# Mutations in a minibinder against a DUF4189 domain-containing protein

A tryptophan on a β-strand, offering both a broad aromatic ring and backbone hydrogen bonds, distinguished the site studied on this DUF4189 domain-containing protein from Gammaproteobacteria.

Target sequence: MKNNFLVVFALLMGAASHNAHAEQGCPPGQYPIGGQGVVACAPIPQDNPIQQAPRPSGKWLKTWGAIASDGGDNLGVSKGKLKKKEAQEEALEKCRSVSGKECAIDFIYENQCASIAEPYLGERAVTGMLAYARGPSKESATSDVISRCLKDNEGSECRVIYNACSEPIFQPY

Starting 64-residue binder: MPTYEVEVRRLENGDLEVDVYYQPEPGGPVYEMTSILDEDEDPAEAVADVFAEEAYPEFPAYLA

All structures and effects on binding were inferred from computational predictions, and none was measured. Initially, the binder's third strand paired with the backbone of that tryptophan, Trp60, and of target Lys62, while acidic binder residues met nearby lysines. Each variant was made from, and compared with, the best design so far, termed the parent sequence.

## Isoleucine in place of Val8

Isoleucine in the binder's first strand improved predicted binding and was retained. Valine had no stable contact, and isoleucine only grazed target Asn4. The pose shifted and binder Glu41 lost its salt bridge to target Lys84, leaving the gain unexplained.

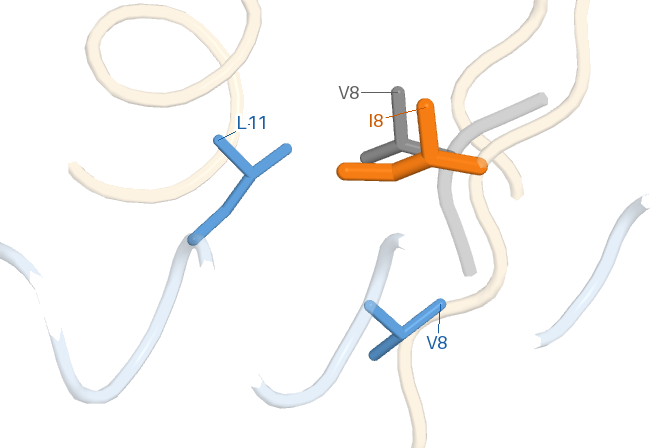
Isoleucine (orange) in place of Val8 (gray), with target Val8 and Leu11 (blue). Each close-up shows one of several predicted models, with close polar atoms joined by dashes; the discussion ignores those that don't recur across predictions.

## Methionine in place of Asp15, aspartate in place of Glu17

For these second-strand mutations, the likely result was far worse binding. The original residues formed salt bridges with target Lys83 and Lys59, respectively, whereas the variant could not be placed reliably. Removing one charge, shortening the other's reach, or both may have been responsible.

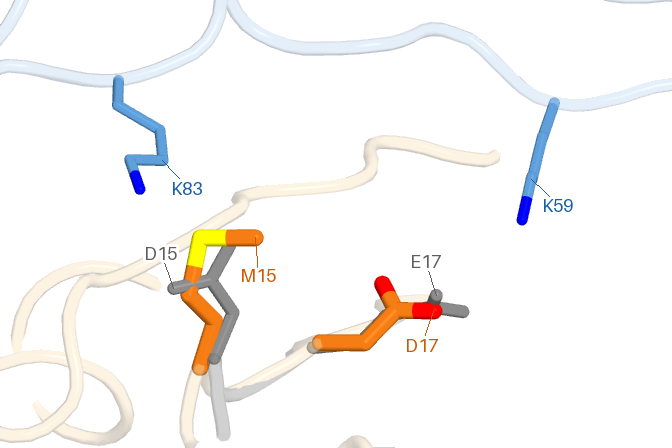
Methionine and aspartate in place of Asp15 and Glu17, overlaid on the earlier pose with target Lys59 and Lys83.

## Glutamine in place of Glu53

With glutamine in its first helix, the binder was predicted to grip about as tightly as the parent sequence, which was kept. Glutamate had no persistent partner, and glutamine merely brushed target Glu110.

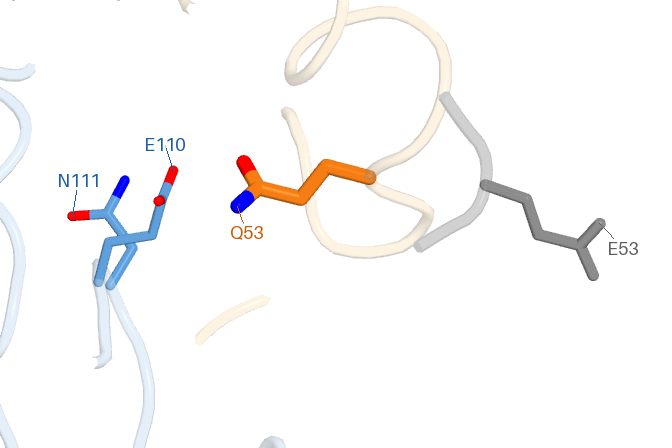
Glutamine in place of Glu53, with target Glu110 and Asn111.

## Glutamate in place of Arg9, glutamine in place of Glu32

This pair helped modelled binding and was carried forward. Position 9, on the first strand, made no lasting contact either way. On the third strand, Gln32 preserved glutamate's packing against target Pro56 and Lys59 and its hydrogen bonds to Tyr173 and the Trp60 backbone, and added packing against Tyr173. Binder Val30 also reached target Pro54. A neutral amide may have suited these ring-lined surroundings better than a charge, although neither mutation was isolated.

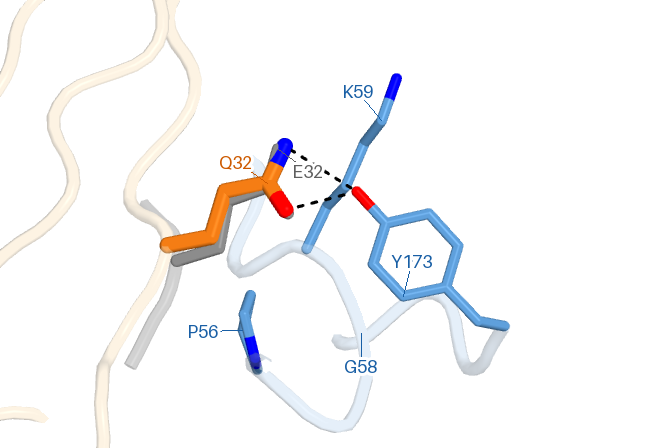
Glutamine in place of Glu32, with target Pro56, Lys59 and Tyr173.

## Phenylalanine in place of Tyr21, isoleucine in place of Phe51, leucine in place of Glu54

Together these mutations improved computed binding, giving a new parent sequence. Second-strand Phe21 lay against target Pro56 as tyrosine had, while helical positions 51 and 54 remained without stable contacts. The pose shifted, bringing binder Met33, Asp38 and Glu58 against target Trp60, Lys85 and Pro136, respectively, although Asp38 lost its salt bridge to Lys83. The benefit may therefore have been indirect.

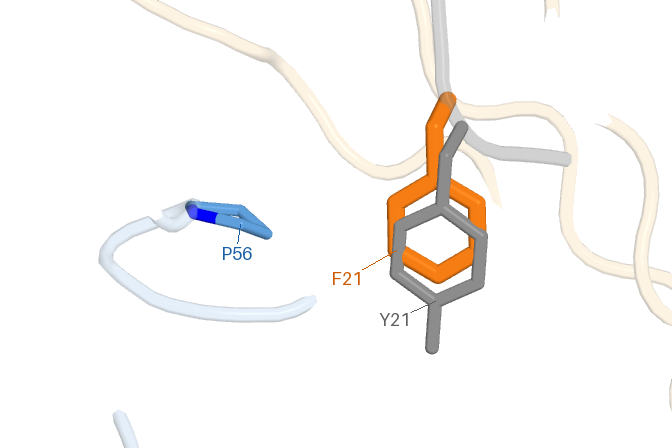
Phenylalanine in place of Tyr21, with target Pro56.

## Phenylalanine in place of Tyr22, glutamate in place of Gln32, leucine in place of Tyr62

The likely result of this combination was worse binding, and it was discarded. Position 22 engaged the target in neither form. Glu32 kept its hydrogen bonds but stopped packing against target Pro56 and Tyr173. In the second helix, Tyr62 had rested on target Trp60 and Pro168, whereas leucine scarcely reached Trp60. Either loss of packing could have contributed.

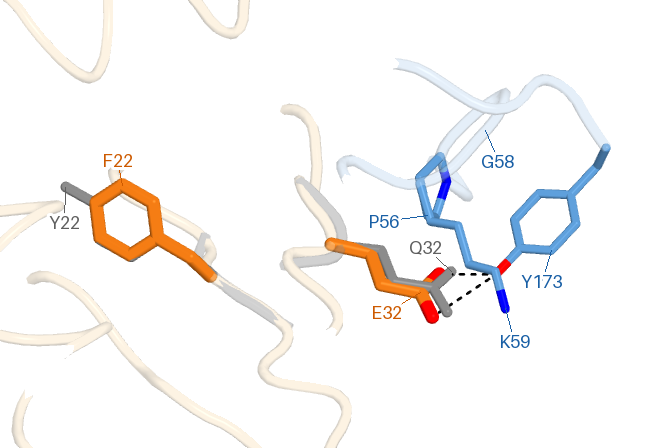
Glutamate and phenylalanine in place of Gln32 and Tyr22, with target Pro56, Lys59 and Tyr173.

## Leucine in place of Tyr62

With this leucine alone, the binder was expected to hold about as tightly as the parent sequence, which stood. The tyrosine's packing again largely vanished, though binder Tyr56 and Phe59 gained contacts with target Pro136 and Asn111. This tolerance implicated the preceding variant's other mutations.

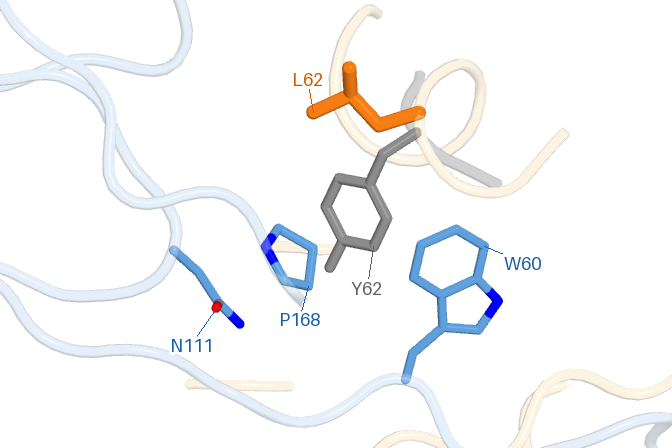
Leucine in place of Tyr62, with target Trp60, Asn111 and Pro168.

## Glutamate in place of Gln32, serine in place of Asp38, leucine in place of Tyr62

These mutations hurt predicted binding and were dropped. Loop residue Ser38 lay against target Lys85 as aspartate had, and Leu62 kept contact with Trp60 but not Pro168. Glu32 again surrendered packing against target Pro56 and Tyr173, making it the recurring suspect.

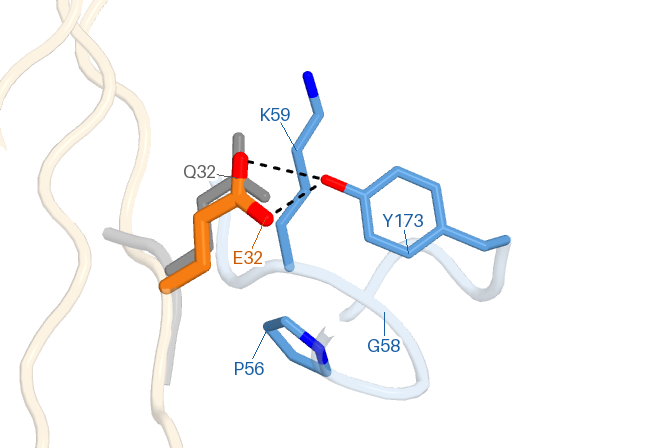
Glutamate in place of Gln32, with target Pro56, Lys59 and Tyr173.

## Aspartate in place of Tyr56, arginine in place of Tyr62

Replacing both tyrosines left modelled binding about level, and neither mutation was adopted. Loop residue Tyr56 had no stable contact in the parent sequence, and aspartate only skimmed target Pro136. Arg62 exchanged packing against target Trp60 and Pro168 for a hydrogen bond to the Asn111 backbone, again suggesting that the ring was dispensable.

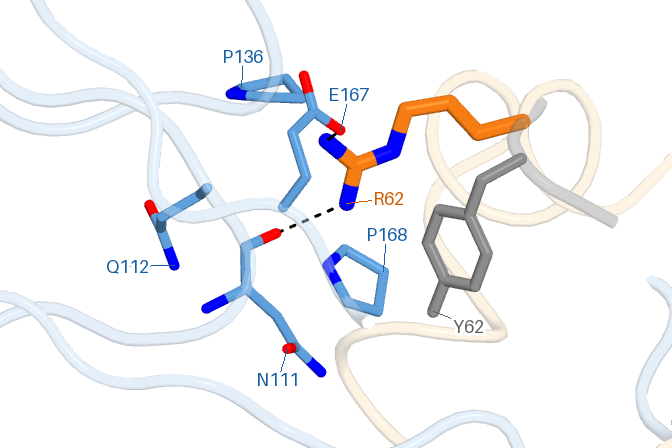
Arginine in place of Tyr62, with target Asn111, Pro136 and Pro168.

## Isoleucine in place of Tyr4, glutamate in place of Gln32, phenylalanine in place of Leu63

For this variant, far worse binding was predicted. Ile4 grazed target Phe9 and Ala10, where tyrosine had no regular partner, and Phe63 added target Pro168 to leucine's contact with Trp60. Glu32 retained only its packing against Lys59, losing even the backbone bond to Trp60. Weakened strand pairing was a plausible cause, though not attributable to one mutation.

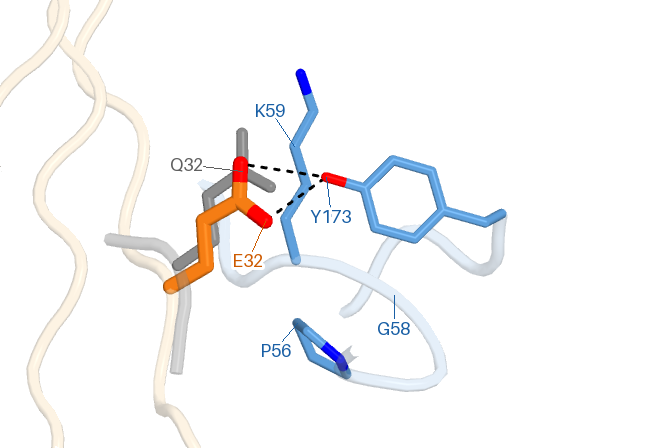
Glutamate in place of Gln32, with target Pro56, Lys59 and Tyr173.

## Serine in place of Gln32

Once serine occupied position 32, the binder was expected to grip more loosely. A hydrogen bond to the target's Trp60 backbone replaced glutamine's whole network, and binder Thr34 and Ser35 lost packing against target Lys59 and Lys62. Serine was probably too short to span Pro56 and Tyr173, so neutrality alone seemed insufficient.

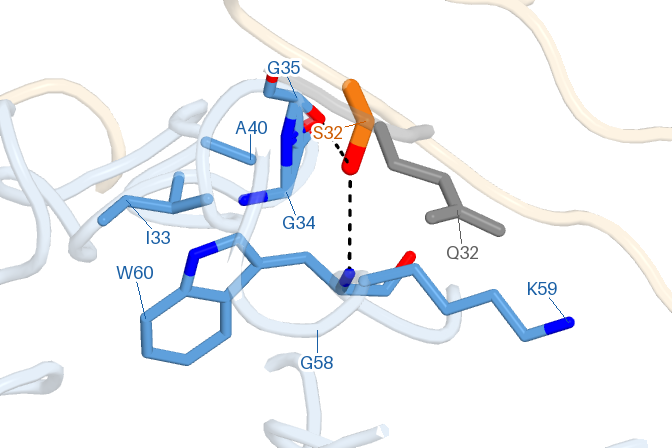
Serine in place of Gln32, with target Gly58, Lys59 and Trp60 among the residues drawn.

## Alanine in place of Pro29

This loop mutation hurt computed binding. Neither residue touched the target consistently, but binder Gln32 lost its packing against target Pro56 and its hydrogen bond to Tyr173, and bonded differently to Trp60. Proline's rigidity may have helped position the third strand.

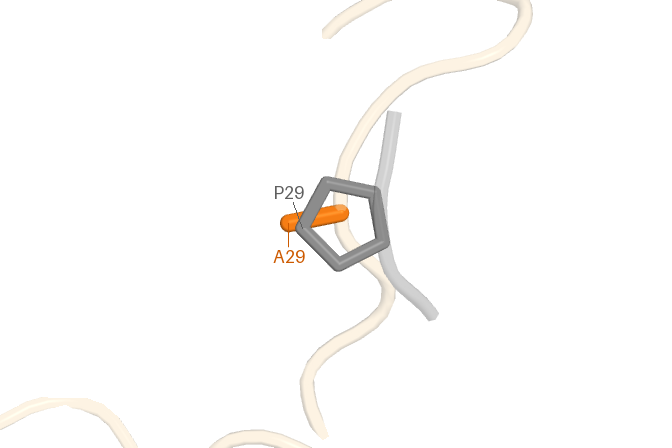
Alanine in place of Pro29, with no target residue near enough to draw.

## Leucine in place of Phe59

With leucine at this second-helix position, predicted binding roughly held, and the parent sequence was kept. Phenylalanine's packing against target Gln112 and Pro136 disappeared, while binder Asp38 regained its salt bridge to target Lys83, perhaps in compensation.

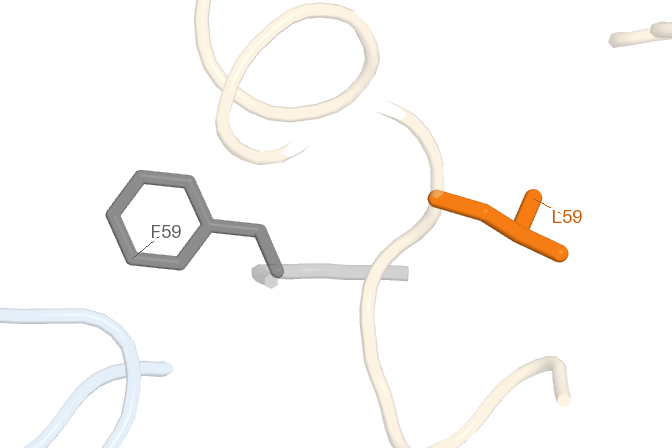
Leucine in place of Phe59, with no target residue near enough to draw.

## Tyrosine in place of Leu63

The likely result of tyrosine at position 63 was little change, and it was not retained. Both side chains rested on target Trp60, so the second helix apparently gained nothing from the extra ring.

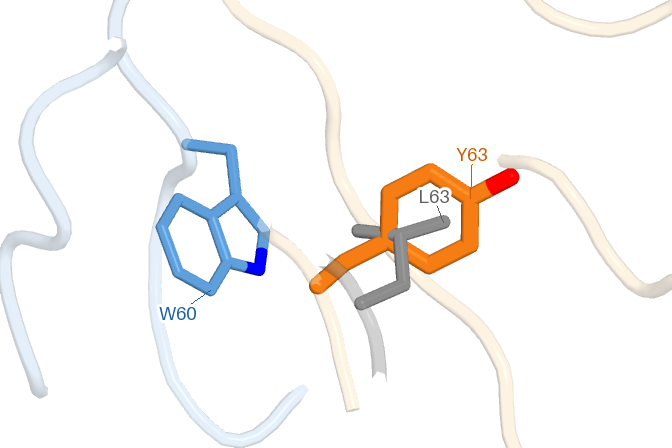
Tyrosine in place of Leu63, with target Trp60.

## Phenylalanine in place of Tyr4, glutamine in place of Glu53

With these mutations, the modelled grip was about that of the parent sequence, which remained in use. Position 4 still lacked a stable contact. Glu53 had packed against and hydrogen-bonded to target Asn111; glutamine bonded to both Asn111 and Glu110 but lost the packing, possibly an even exchange.

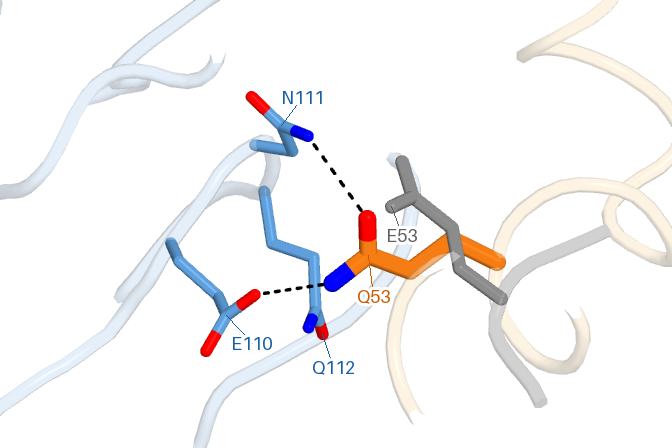
Glutamine in place of Glu53, with target Glu110, Asn111 and Gln112.

## Tryptophan in place of Gln32, leucine in place of Phe59

This pair hurt predicted binding severely. Leu59 again lost its contacts, but had been tolerated alone, which implicated tryptophan. Trp32 kept glutamine's packing partners and backbone pairing but lacked the hydrogen bond to target Tyr173. Its bulk may have forced the shift that separated binder Asp15, Phe21 and Thr34 from their packing against target Lys83, Pro56 and Lys59.

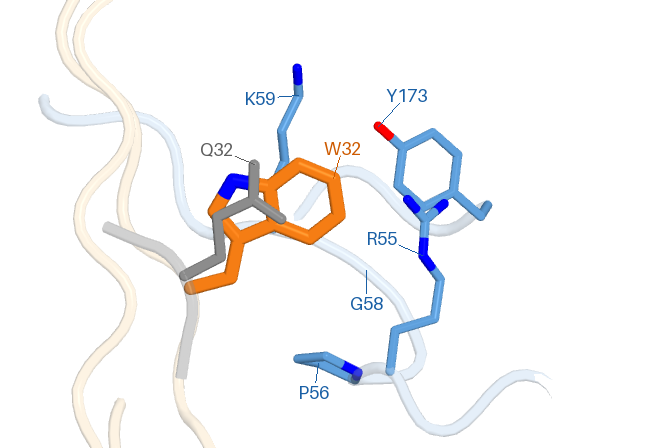
Tryptophan in place of Gln32, with target Pro56, Lys59 and Tyr173.

## Glutamine in place of Glu53, aspartate in place of Tyr56

Under these mutations computed binding approximately held, and the parent sequence was unchanged. Gln53 traded contacts with target Asn111 for a hydrogen bond to the Glu110 backbone, while position 56 stayed unengaged.

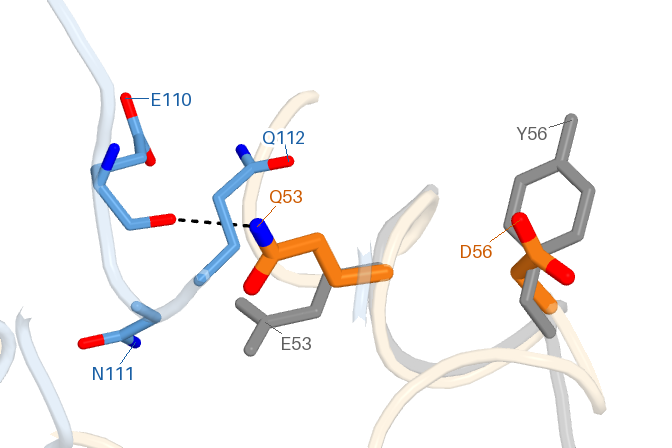
Glutamine and aspartate in place of Glu53 and Tyr56, with target Glu110, Asn111 and Gln112.

## The resulting design and the target's preferences

The best design, predicted to bind far better than the start, carried Ile8, Glu9, Phe21, Gln32, Ile51 and Leu54.

Final sequence: MPTYEVEIERLENGDLEVDVFYQPEPGGPVYQMTSILDEDEDPAEAVADVIAELAYPEFPAYLA

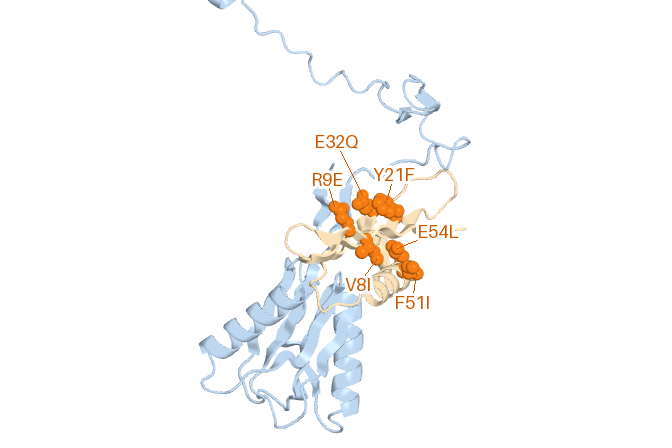
The final complex, with the target pale blue, the binder pale orange and the mutated side chains as orange spheres.

The predictions favored a binder strand paired through positions 32 and 34 with target Trp60 and Lys62. At position 32 they favored glutamine, neutral and long enough to pack against target Pro56, Lys59 and Tyr173 while hydrogen-bonding to Tyr173. Nearby, binder Phe21 and Val30 supplied nonpolar contacts to Pro56, and proline was preferred to alanine at 29. Acidic Asp15, Glu17 and Asp40 complemented target Lys83, Lys59 and Lys85.

The binder's helices were more permissive: positions 53, 59, 62 and 63 contacted the target but accepted other side chains. The predictions argued chiefly against replacing Asp15 and Glu17 together, loosening the loop at Pro29, and placing an acidic, very short or bulky residue at position 32.